Antibody substitutions against a Cytophagales plasmid stabilization protein

This site on a plasmid stabilization system protein from Cytophagales poses a mixed chemical problem. Its loops and strands carry hydrophobic side chains beside charged ones, so an antibody Fv must cover the greasy surface while compensating any polar groups it takes out of water. All structures and binding outcomes here are computed predictions, with nothing measured in an assay.

Target: MNLIWEPDAKEDVRLIYAQLYDHSPALADDWSDELEKKVTTLLNFPEMGRLVPELQIRFIREVFVRRFRLVYQYQDNVVRVLAIRPMGRPLGKI

Starting antibody: VH: QVQLVQSGAEVKKPGASVKVSCKASGYTFTKRPMHWVRQAPGQGLEWIGYINAGNGETYYNQKFKNRVTMTRDTSTSTAYMELSRLRSEDTAVYYCAREMGPVSSRHSGFDIWGQGTTLTVSS VL: DIQMTQSPSSLSASVGDRVTITCKASQSVSLIGKNYLNWYQQKPGKAPKLLIYAASKLQSGVPSRFSGSGSGTDFTLTISPVQAEDFATYYCQQSLKLPYTFGAGTKLELK

Co-folded model of the target and the binder:
Amino acid sequence: MNLIWEPDAKEDVRLIYAQLYDHSPALADDWSDELEKKVTTLLNFPEMGRLVPELQIRFIREVFVRRFRLVYQYQDNVVRVLAIRPMGRPLGKI
Amino acid sequence: QVQLVQSGAEVKKPGASVKVSCKASGYTFTKRPMHWVRQAPGQGLEWIGYINAGNGETYYNQKFKNRVTMTRDTSTSTAYMELSRLRSEDTAVYYCAREMGPVSSRHSGFDIWGQGTTLTVSS
Amino acid sequence: DIQMTQSPSSLSASVGDRVTITCKASQSVSLIGKNYLNWYQQKPGKAPKLLIYAASKLQSGVPSRFSGSGSGTDFTLTISPVQAEDFATYYCQQSLKLPYTFGAGTKLELK
């Protein structure tokens, strides 16, 4: 199972971590730990995510890390993280 | 030799239900999704939904909202589609069709089709 | 839902002709450099047969006189040269977004 982070998704992680850190370093670290655990689980169960409701594309799924949507593609034994987006807001461009 | 063999023709009255079977052979049934497609007389093709034969996950065209149920029996390599509360508009040939490639593949064409099951709904 | 519009709805051709059938999607059926567009042939009383997948890839056992092209919303199926066994109805189908949808079909008839 291969894991690929798109450049935009890496940037999403950086920005979210920085935003949470400004509120509380402990909050940012907890979120980062939960993100790591979720990705580890995802690599073992790549179809655990639901279809992204806005897209309805069978190979694009999402899982949740706290109040964030981790949007990923699963095809050809590859998990590709596309974006991390806050819940409760429009998904935007993936 | 890969093939999909469907159950025989059905004649039903409005309000009844029908359950069509599709027996797969010649490949690992659980490694390919099974799709259902119908064709009314003289009309084009209409996608009904699919079932992941391995885990049983289903997705239905909303047009058939709460009237369709897709199941499978992995011990007999057979997929089923049940359509309830039948209407005269449900008169069609119903096909099962295998998705090409592994479930995680980007290829979603239907490479093997059943022979079709004719359903006639009339009073 | 993505609407698939085929044209023409029917056409006549002679054996040896070059025939082009078009398929337009109401939204892009291409994503991350891949086209989720398939072509099927159907003869009366028979199940459809897959000809082309991924817009341009020839299914195993399909003659090389069949070819597909296009991306995004605009796709074509070309048959050249047309043979006697090619008189049939042709359907395009998108397989990107649920529900999957088919074009209304193009009937190819002997002139």

Numbering is sequential along each chain. At the start, light-chain Leu31, Tyr36, Leu96 and Lys97 cover a patch formed by target Ile57 and Phe59. Heavy-chain Glu99 and Glu57 form salt bridges with target Arg58 and Arg61, respectively. Each step modifies the parent, the best design so far, and is compared with it. Only improvements are carried forward.

Q: Is light-chain Ile32→Val harmful or helpful?

A: Neither, according to the prediction. In CDR-L1, Ile32 only grazes target Gln73, and the shorter valine makes no consistent contact. There seems to be little to lose by trimming this side chain.

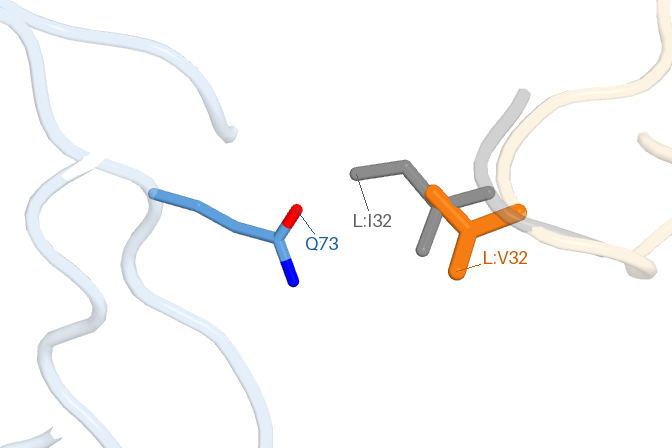
Light-chain Ile32→Val near target Gln73, with the old side chain gray, the new one orange and the target residue blue. These views use one predicted model apiece and draw its polar contacts as dashes; the text counts only contacts that most of the models share.

Q: Is the light-chain Leu98→Asp variant better, worse or tied?

A: Worse, as modelled. Leu98 in CDR-L3 shares a backbone hydrogen bond with target Gln56. The variant cannot be placed confidently, so its contacts are unknown. Aspartate retains the backbone groups, but its charge may be costly so close to the target.

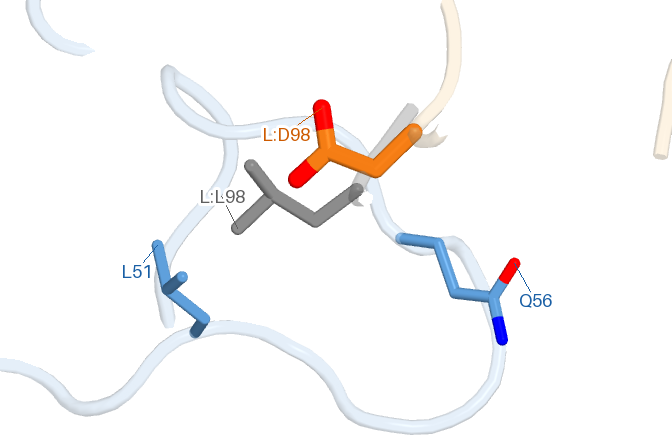
Light-chain Leu98→Asp with target Leu51 and Gln56.

Q: In which direction does heavy-chain Ser104→Pro/Arg106→Asp shift affinity?

A: Neither direction; predicted affinity is about unchanged. In CDR-H3, position 104 skims target Asp76 before and after, while position 106 trades its salt bridge with that residue for glancing contacts. The bridge appears dispensable in this parent, unless proline offsets its loss.

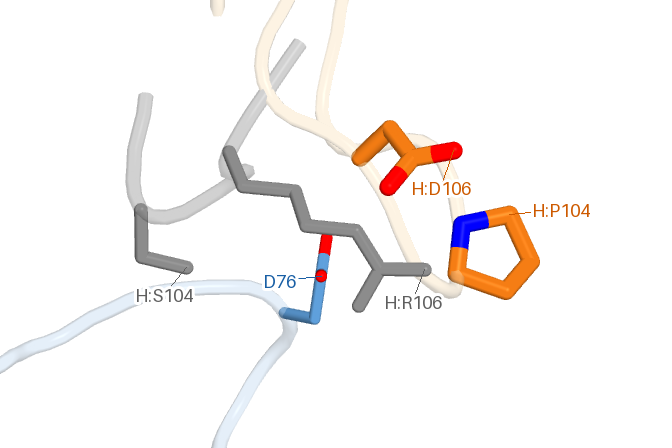
Heavy-chain Ser104→Pro/Arg106→Asp near target Asp76, with the old binder laid onto the new pose.

Q: Would light-chain Tyr100→Arg be considered an affinity-maturing change?

A: No, it sharply erodes predicted affinity. Tyr100 in CDR-L3 hydrogen-bonds to target Arg58. Arginine would bring like charges together, a plausible cause, although the variant's binding geometry is too uncertain to confirm it.

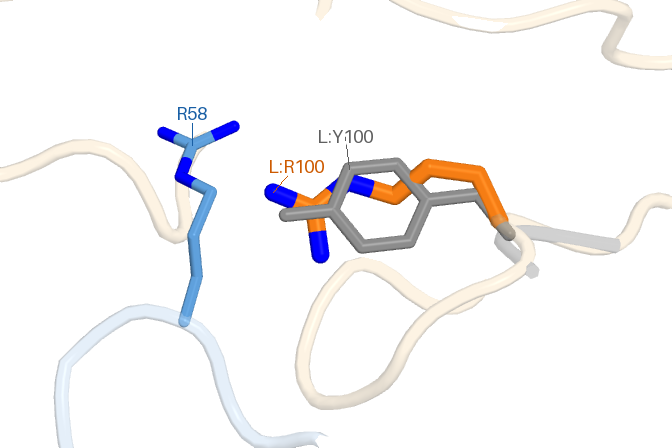
Light-chain Tyr100→Arg near target Arg58, with the variant laid onto the parent's pose.

Q: Should heavy-chain Ser105→Asn/light-chain Lys97→Ile be avoided?

A: Not necessarily; the pair is predicted to be neutral. Heavy-chain position 105 remains at the fringe, near target Asp76. Light-chain Ile97 rests against target Ile57 as lysine does, suggesting that either side chain's hydrocarbon portion can serve.

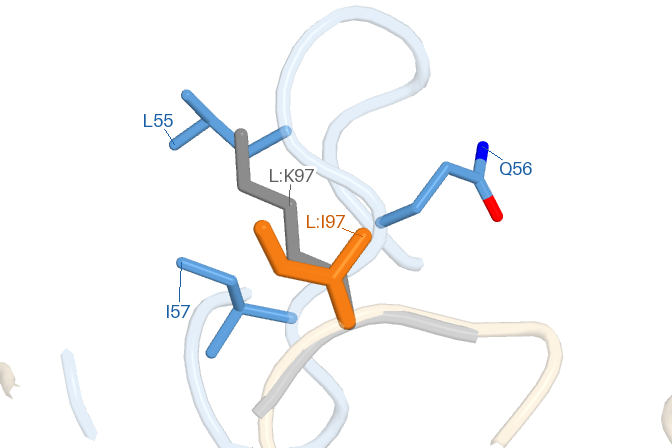
Light-chain Lys97→Ile with target Leu55, Gln56 and Ile57.

Q: Is heavy-chain Pro33→Tyr harmful or helpful?

A: Helpful, the prediction suggests, and the variant becomes the parent. Pro33 in CDR-H1 hardly reaches target Arg58, whereas tyrosine packs against it. An aromatic ring offers a broad surface for arginine's chain and flat charged group, which probably explains the gain.

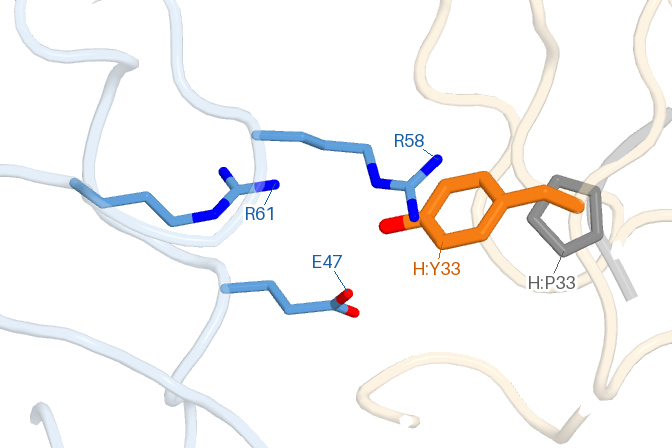
Heavy-chain Pro33→Tyr with target Glu47, Arg58 and Arg61.

Q: Is the light-chain Ile32→Leu variant better, worse or tied?

A: Tied, as modelled. Leucine brushes target Gln73 just as lightly as isoleucine does. Moving the branch point adds no bulk and apparently brings no useful surface within reach.

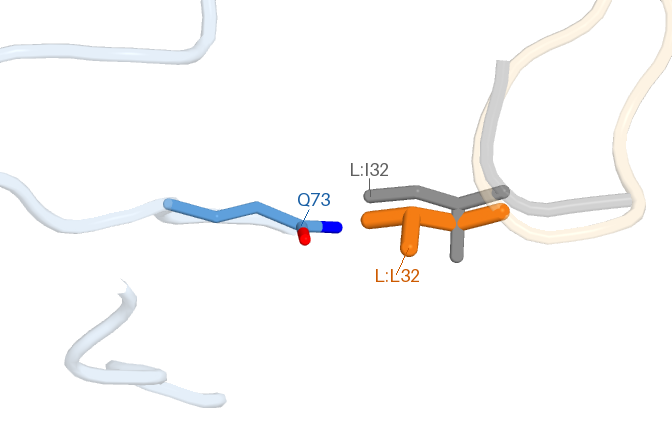
Light-chain Ile32→Leu beside target Gln73.

Q: In which direction does light-chain Ile32→Phe shift affinity?

A: Upward; affinity is expected to rise, and Phe32 joins the parent. A marginal contact with target Gln73 becomes packing against both Gln73 and Leu82 on the target's strands. The larger ring seems to span a gap that valine, leucine and isoleucine leave open.

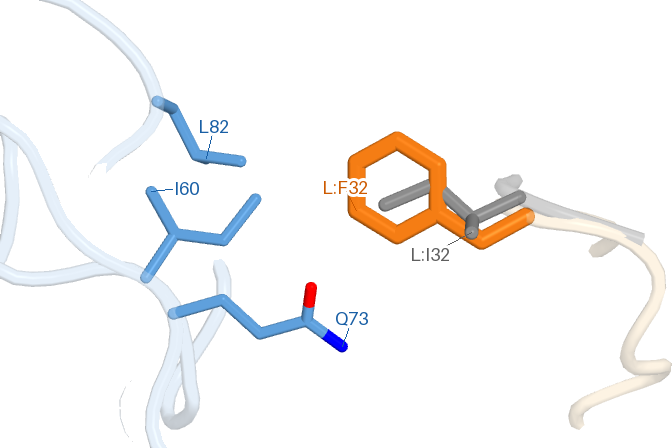
Light-chain Ile32→Phe with target Ile60, Gln73 and Leu82.

Q: Would heavy-chain Tyr33→Asn/light-chain Phe32→Glu mature affinity?

A: No, computed affinity falls steeply. Asparagine scarcely meets target Arg58, and glutamate replaces the packing against target Gln73 and Leu82 with a hydrogen bond to Gln73. Heavy-chain Tyr59 also loses its hydrogen bond to target Gln56. The new polar contact seems a poor exchange for the rings, though the loss cannot be divided between the substitutions.

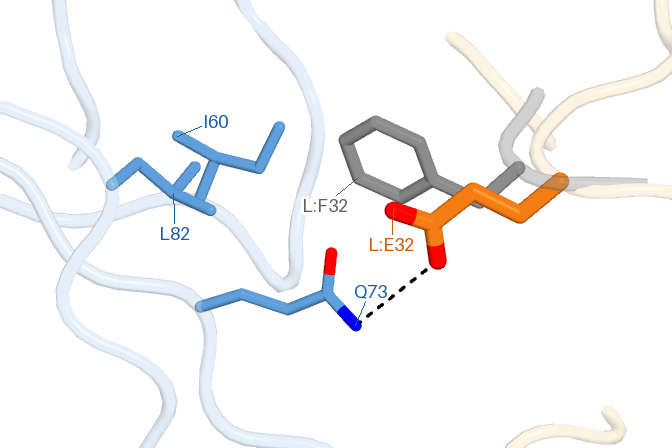
Light-chain Phe32→Glu with target Ile60, Gln73 and Leu82.

Q: Should heavy-chain Arg106→Tyr/light-chain Tyr36→Arg be avoided?

A: Yes, predicted binding drops greatly. Heavy-chain position 106 gives up a salt bridge and a backbone hydrogen bond with target Asp76 to lie against target Phe59 and Gln75. Light-chain position 36 still meets Phe59 but loses its hydrogen bond to Gln75. The added packing apparently fails to repay these losses, and either substitution could contribute.

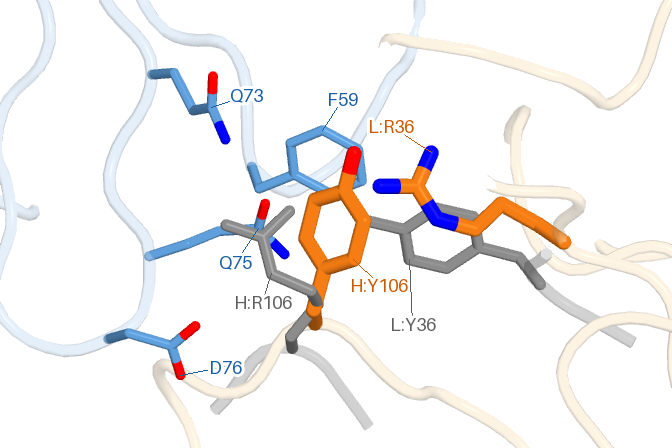
Heavy-chain Arg106→Tyr/light-chain Tyr36→Arg with target Phe59, Gln73, Gln75 and Asp76.

Q: Is light-chain Ser30→Phe harmful or helpful?

A: Neither, by the computation. This CDR-L1 position has no lasting target contact with either side chain. Nearby light-chain Phe32 gains packing against target Phe59 without evident benefit. An extra ring probably offers little unless it reaches the target.

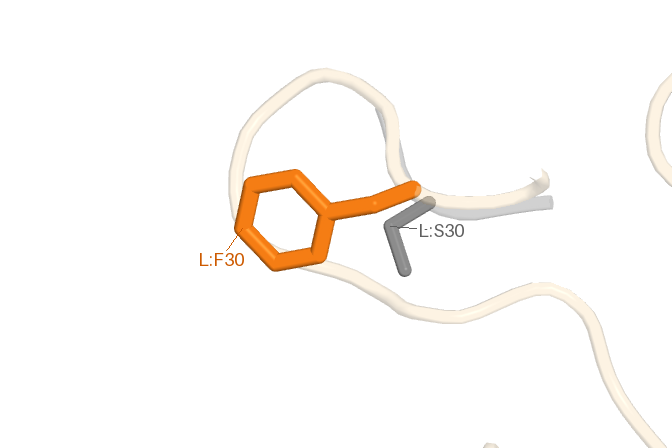
Light-chain Ser30→Phe, with no target residue close enough to draw.

Q: Is the heavy-chain Tyr50→Gln/Ser104→Ile variant better, worse or tied?

A: Far worse, as predicted. Position 50 in CDR-H2 exchanges packing against target Arg58 for a hydrogen bond. In this parent, Ser104 touches target Tyr74 and bonds backbone to backbone with target Asp76; isoleucine keeps both contacts and adds target Asn77. Light-chain Tyr36 loses its bond to target Gln75. Removing the ring beside Arg58 is a plausible cause, but it is not tested alone.

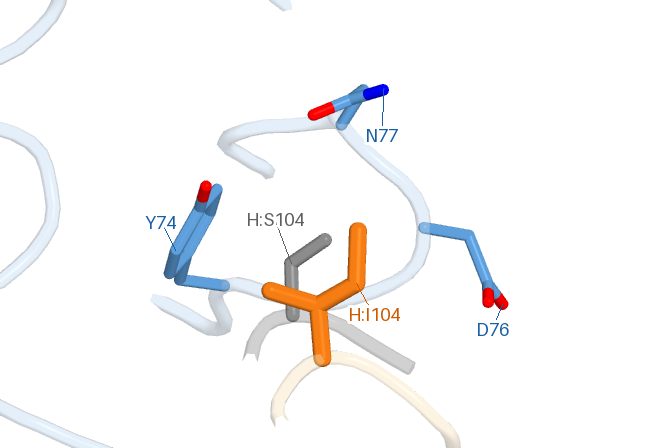
Heavy-chain Ser104→Ile with target Tyr74, Asp76 and Asn77.

Q: In which direction does heavy-chain Lys31→Asp/Ser104→Tyr shift affinity?

A: Upward; modelled affinity rises, and both substitutions enter the parent. Tyr104 preserves serine's contacts with target Tyr74 and Asp76 and also packs against target Glu47, although light-chain Tyr36 loses its bond to target Gln75. Position 31 in CDR-H1 makes no stable contact before or after. The ring's reach is the more visible explanation, but the charge reversal could act at a distance.

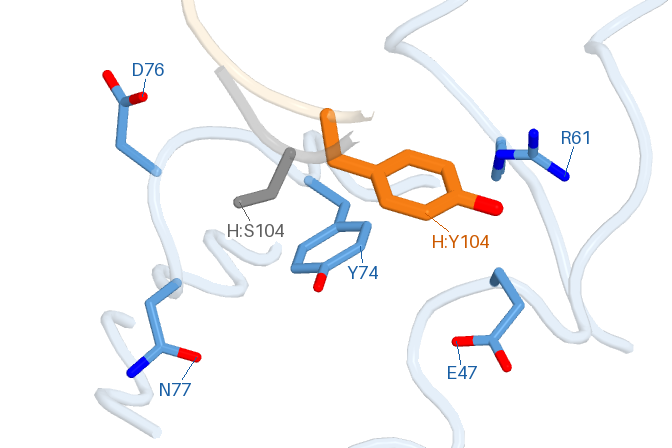
Heavy-chain Ser104→Tyr with target Glu47, Arg61, Tyr74, Asp76 and Asn77.

Q: Would heavy-chain Glu57→Gln be considered affinity-maturing?

A: No, it severely erodes predicted affinity. The CDR-H2 salt bridge to target Arg61 gives way to a hydrogen bond with the backbone of target Glu47. Heavy-chain Tyr104 loses its packing against Glu47, while light-chain Tyr100 regains a bond to target Arg58. Since glutamine and glutamate are nearly the same size, the negative charge is probably what matters.

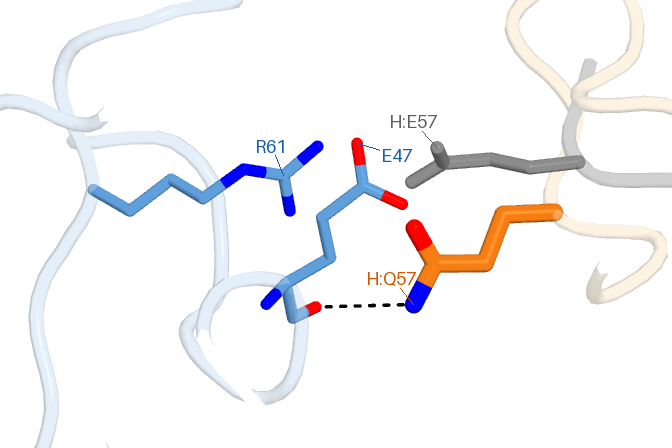
Heavy-chain Glu57→Gln with target Glu47 and Arg61.

Q: Should heavy-chain Tyr104→Arg be avoided?

A: Yes, binding is expected to drop. Arginine keeps the contacts with target Tyr74 and Asp76, adds a hydrogen bond to Tyr74 and replaces packing against target Glu47 with a salt bridge. Elsewhere, light-chain Tyr100 gains a bond to target Arg58, and heavy-chain Arg106 loses its backbone bond to Asp76. These contacts do not readily explain the drop, though exposed salt bridges often repay little of their desolvation cost.

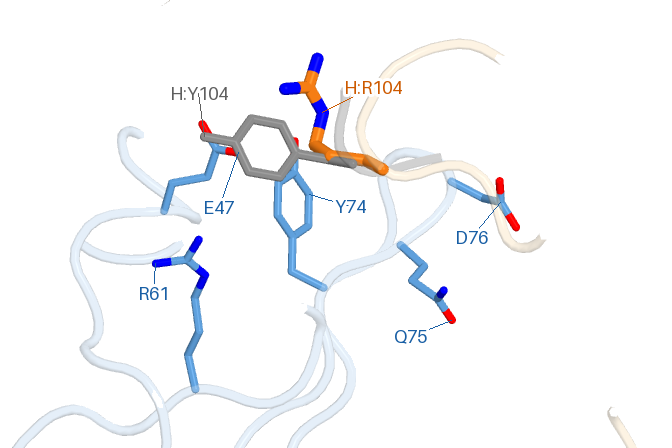
Heavy-chain Tyr104→Arg with target Glu47, Arg61, Tyr74, Gln75 and Asp76.

Q: Is light-chain Tyr36→Arg alone harmful or helpful?

A: Harmful, the prediction suggests. Both side chains lie against target Phe59, and light-chain Phe32 gains contact there too, so no lost contact accounts for the result. A neutral ring may simply suit this hydrophobic patch better than a flexible, charged chain.

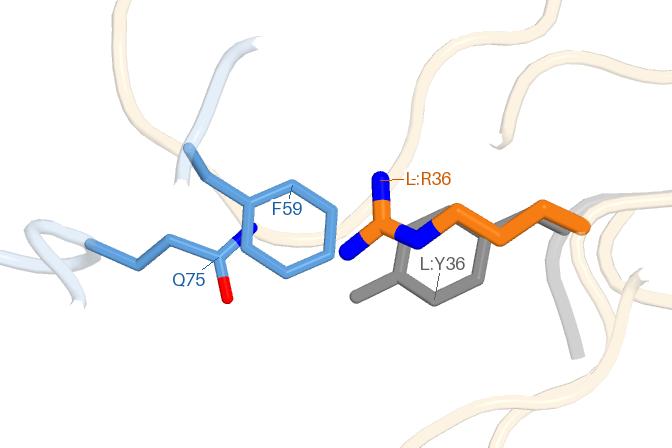
Light-chain Tyr36→Arg with target Phe59 and Gln75.

Q: Is the heavy-chain Tyr33→Asp/Tyr50→Asp variant better, worse or tied?

A: Worse, as computed. Both positions switch from packing against target Arg58 to salt bridges with it, while heavy-chain Glu99 loses its own bridge. Contacts of heavy-chain Tyr59 shift from target Gln56 to Arg58, and those of heavy-chain Tyr104 from target Glu47 to Asn77. With a charge partner already present, Arg58 seems better served by rings than by competing acids.

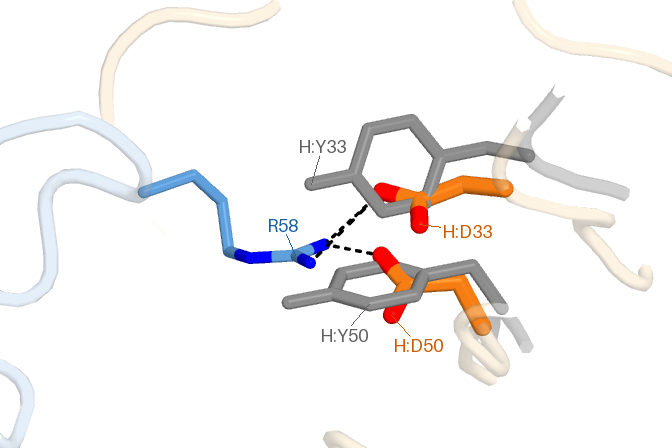
Heavy-chain Tyr33→Asp/Tyr50→Asp around target Arg58.

Q: In which direction does heavy-chain Tyr104→Thr/Arg106→Lys shift affinity?

A: Downward; predicted affinity drops. Threonine keeps the backbone bond to target Asp76 but loses packing against target Glu47 and Tyr74. Lysine leaves Asp76, bridging to Glu47 and touching target Arg58 and Phe59. Among other shifts, light-chain Lys34 pairs with Asp76 and light-chain Leu98 loses contact with Arg58. The rearrangement seems not to compensate, though neither substitution can be blamed alone.

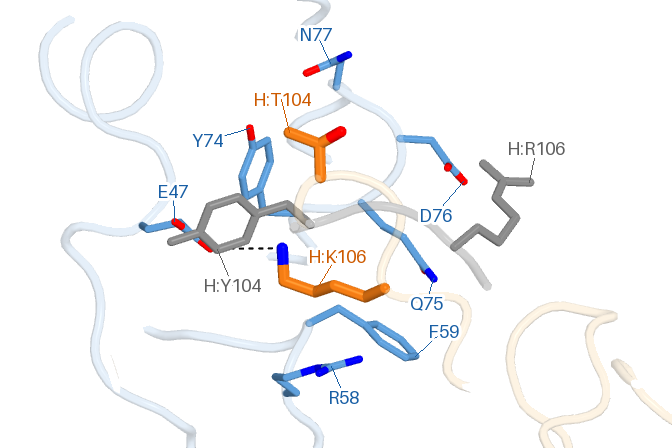
Heavy-chain Tyr104→Thr/Arg106→Lys with target residues including Glu47, Arg58, Phe59, Tyr74 and Asp76.

The best design overall carries heavy-chain Lys31→Asp/Pro33→Tyr/Ser104→Tyr and light-chain Ile32→Phe. Its interface is modelled confidently, and it is predicted to bind far better than the starting antibody.

Final antibody: VH: QVQLVQSGAEVKKPGASVKVSCKASGYTFTDRYMHWVRQAPGQGLEWIGYINAGNGETYYNQKFKNRVTMTRDTSTSTAYMELSRLRSEDTAVYYCAREMGPVYSRHSGFDIWGQGTTLTVSS VL: DIQMTQSPSSLSASVGDRVTITCKASQSVSLFGKNYLNWYQQKPGKAPKLLIYAASKLQSGVPSRFSGSGSGTDFTLTISPVQAEDFATYYCQQSLKLPYTFGAGTKLELK

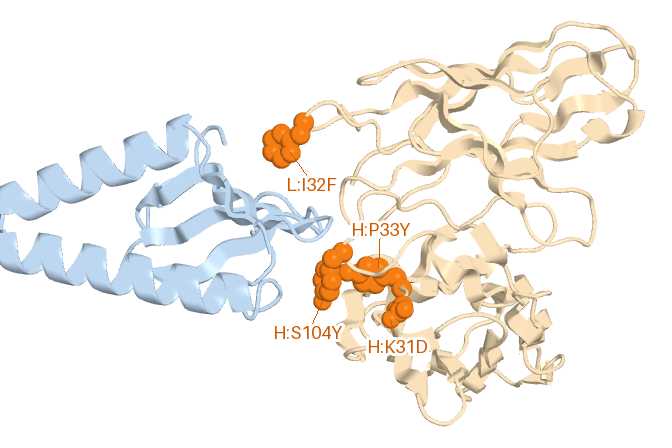
The final complex, with the target pale blue, the binder pale orange and side chains that differ from the start as orange spheres.

For this target, the predictions favor aromatic packing supported by well-placed acids. Target Arg58 is best met by heavy-chain Tyr33 and Tyr50, with Glu99 as its charge partner, while target Arg61 calls for a negative charge at heavy-chain position 57. Rings are also favored at light-chain position 32, reaching target Gln73 and Leu82, and heavy-chain position 104, reaching target Glu47 and Tyr74. Light-chain Leu31, Tyr36 and Leu96 supply uncharged cover for the patch at target Ile57 and Phe59. Heavy-chain Arg106 pairs with target Asp76, though the evidence that it is needed is mixed.

The predictions argue against neutralizing heavy-chain Glu57, placing aspartate at light-chain position 98, or putting arginine at light-chain positions 36 and 100 or heavy-chain position 104. More broadly, they disfavor trading a well-packed ring for a polar side chain, even when the trade creates a hydrogen bond or salt bridge.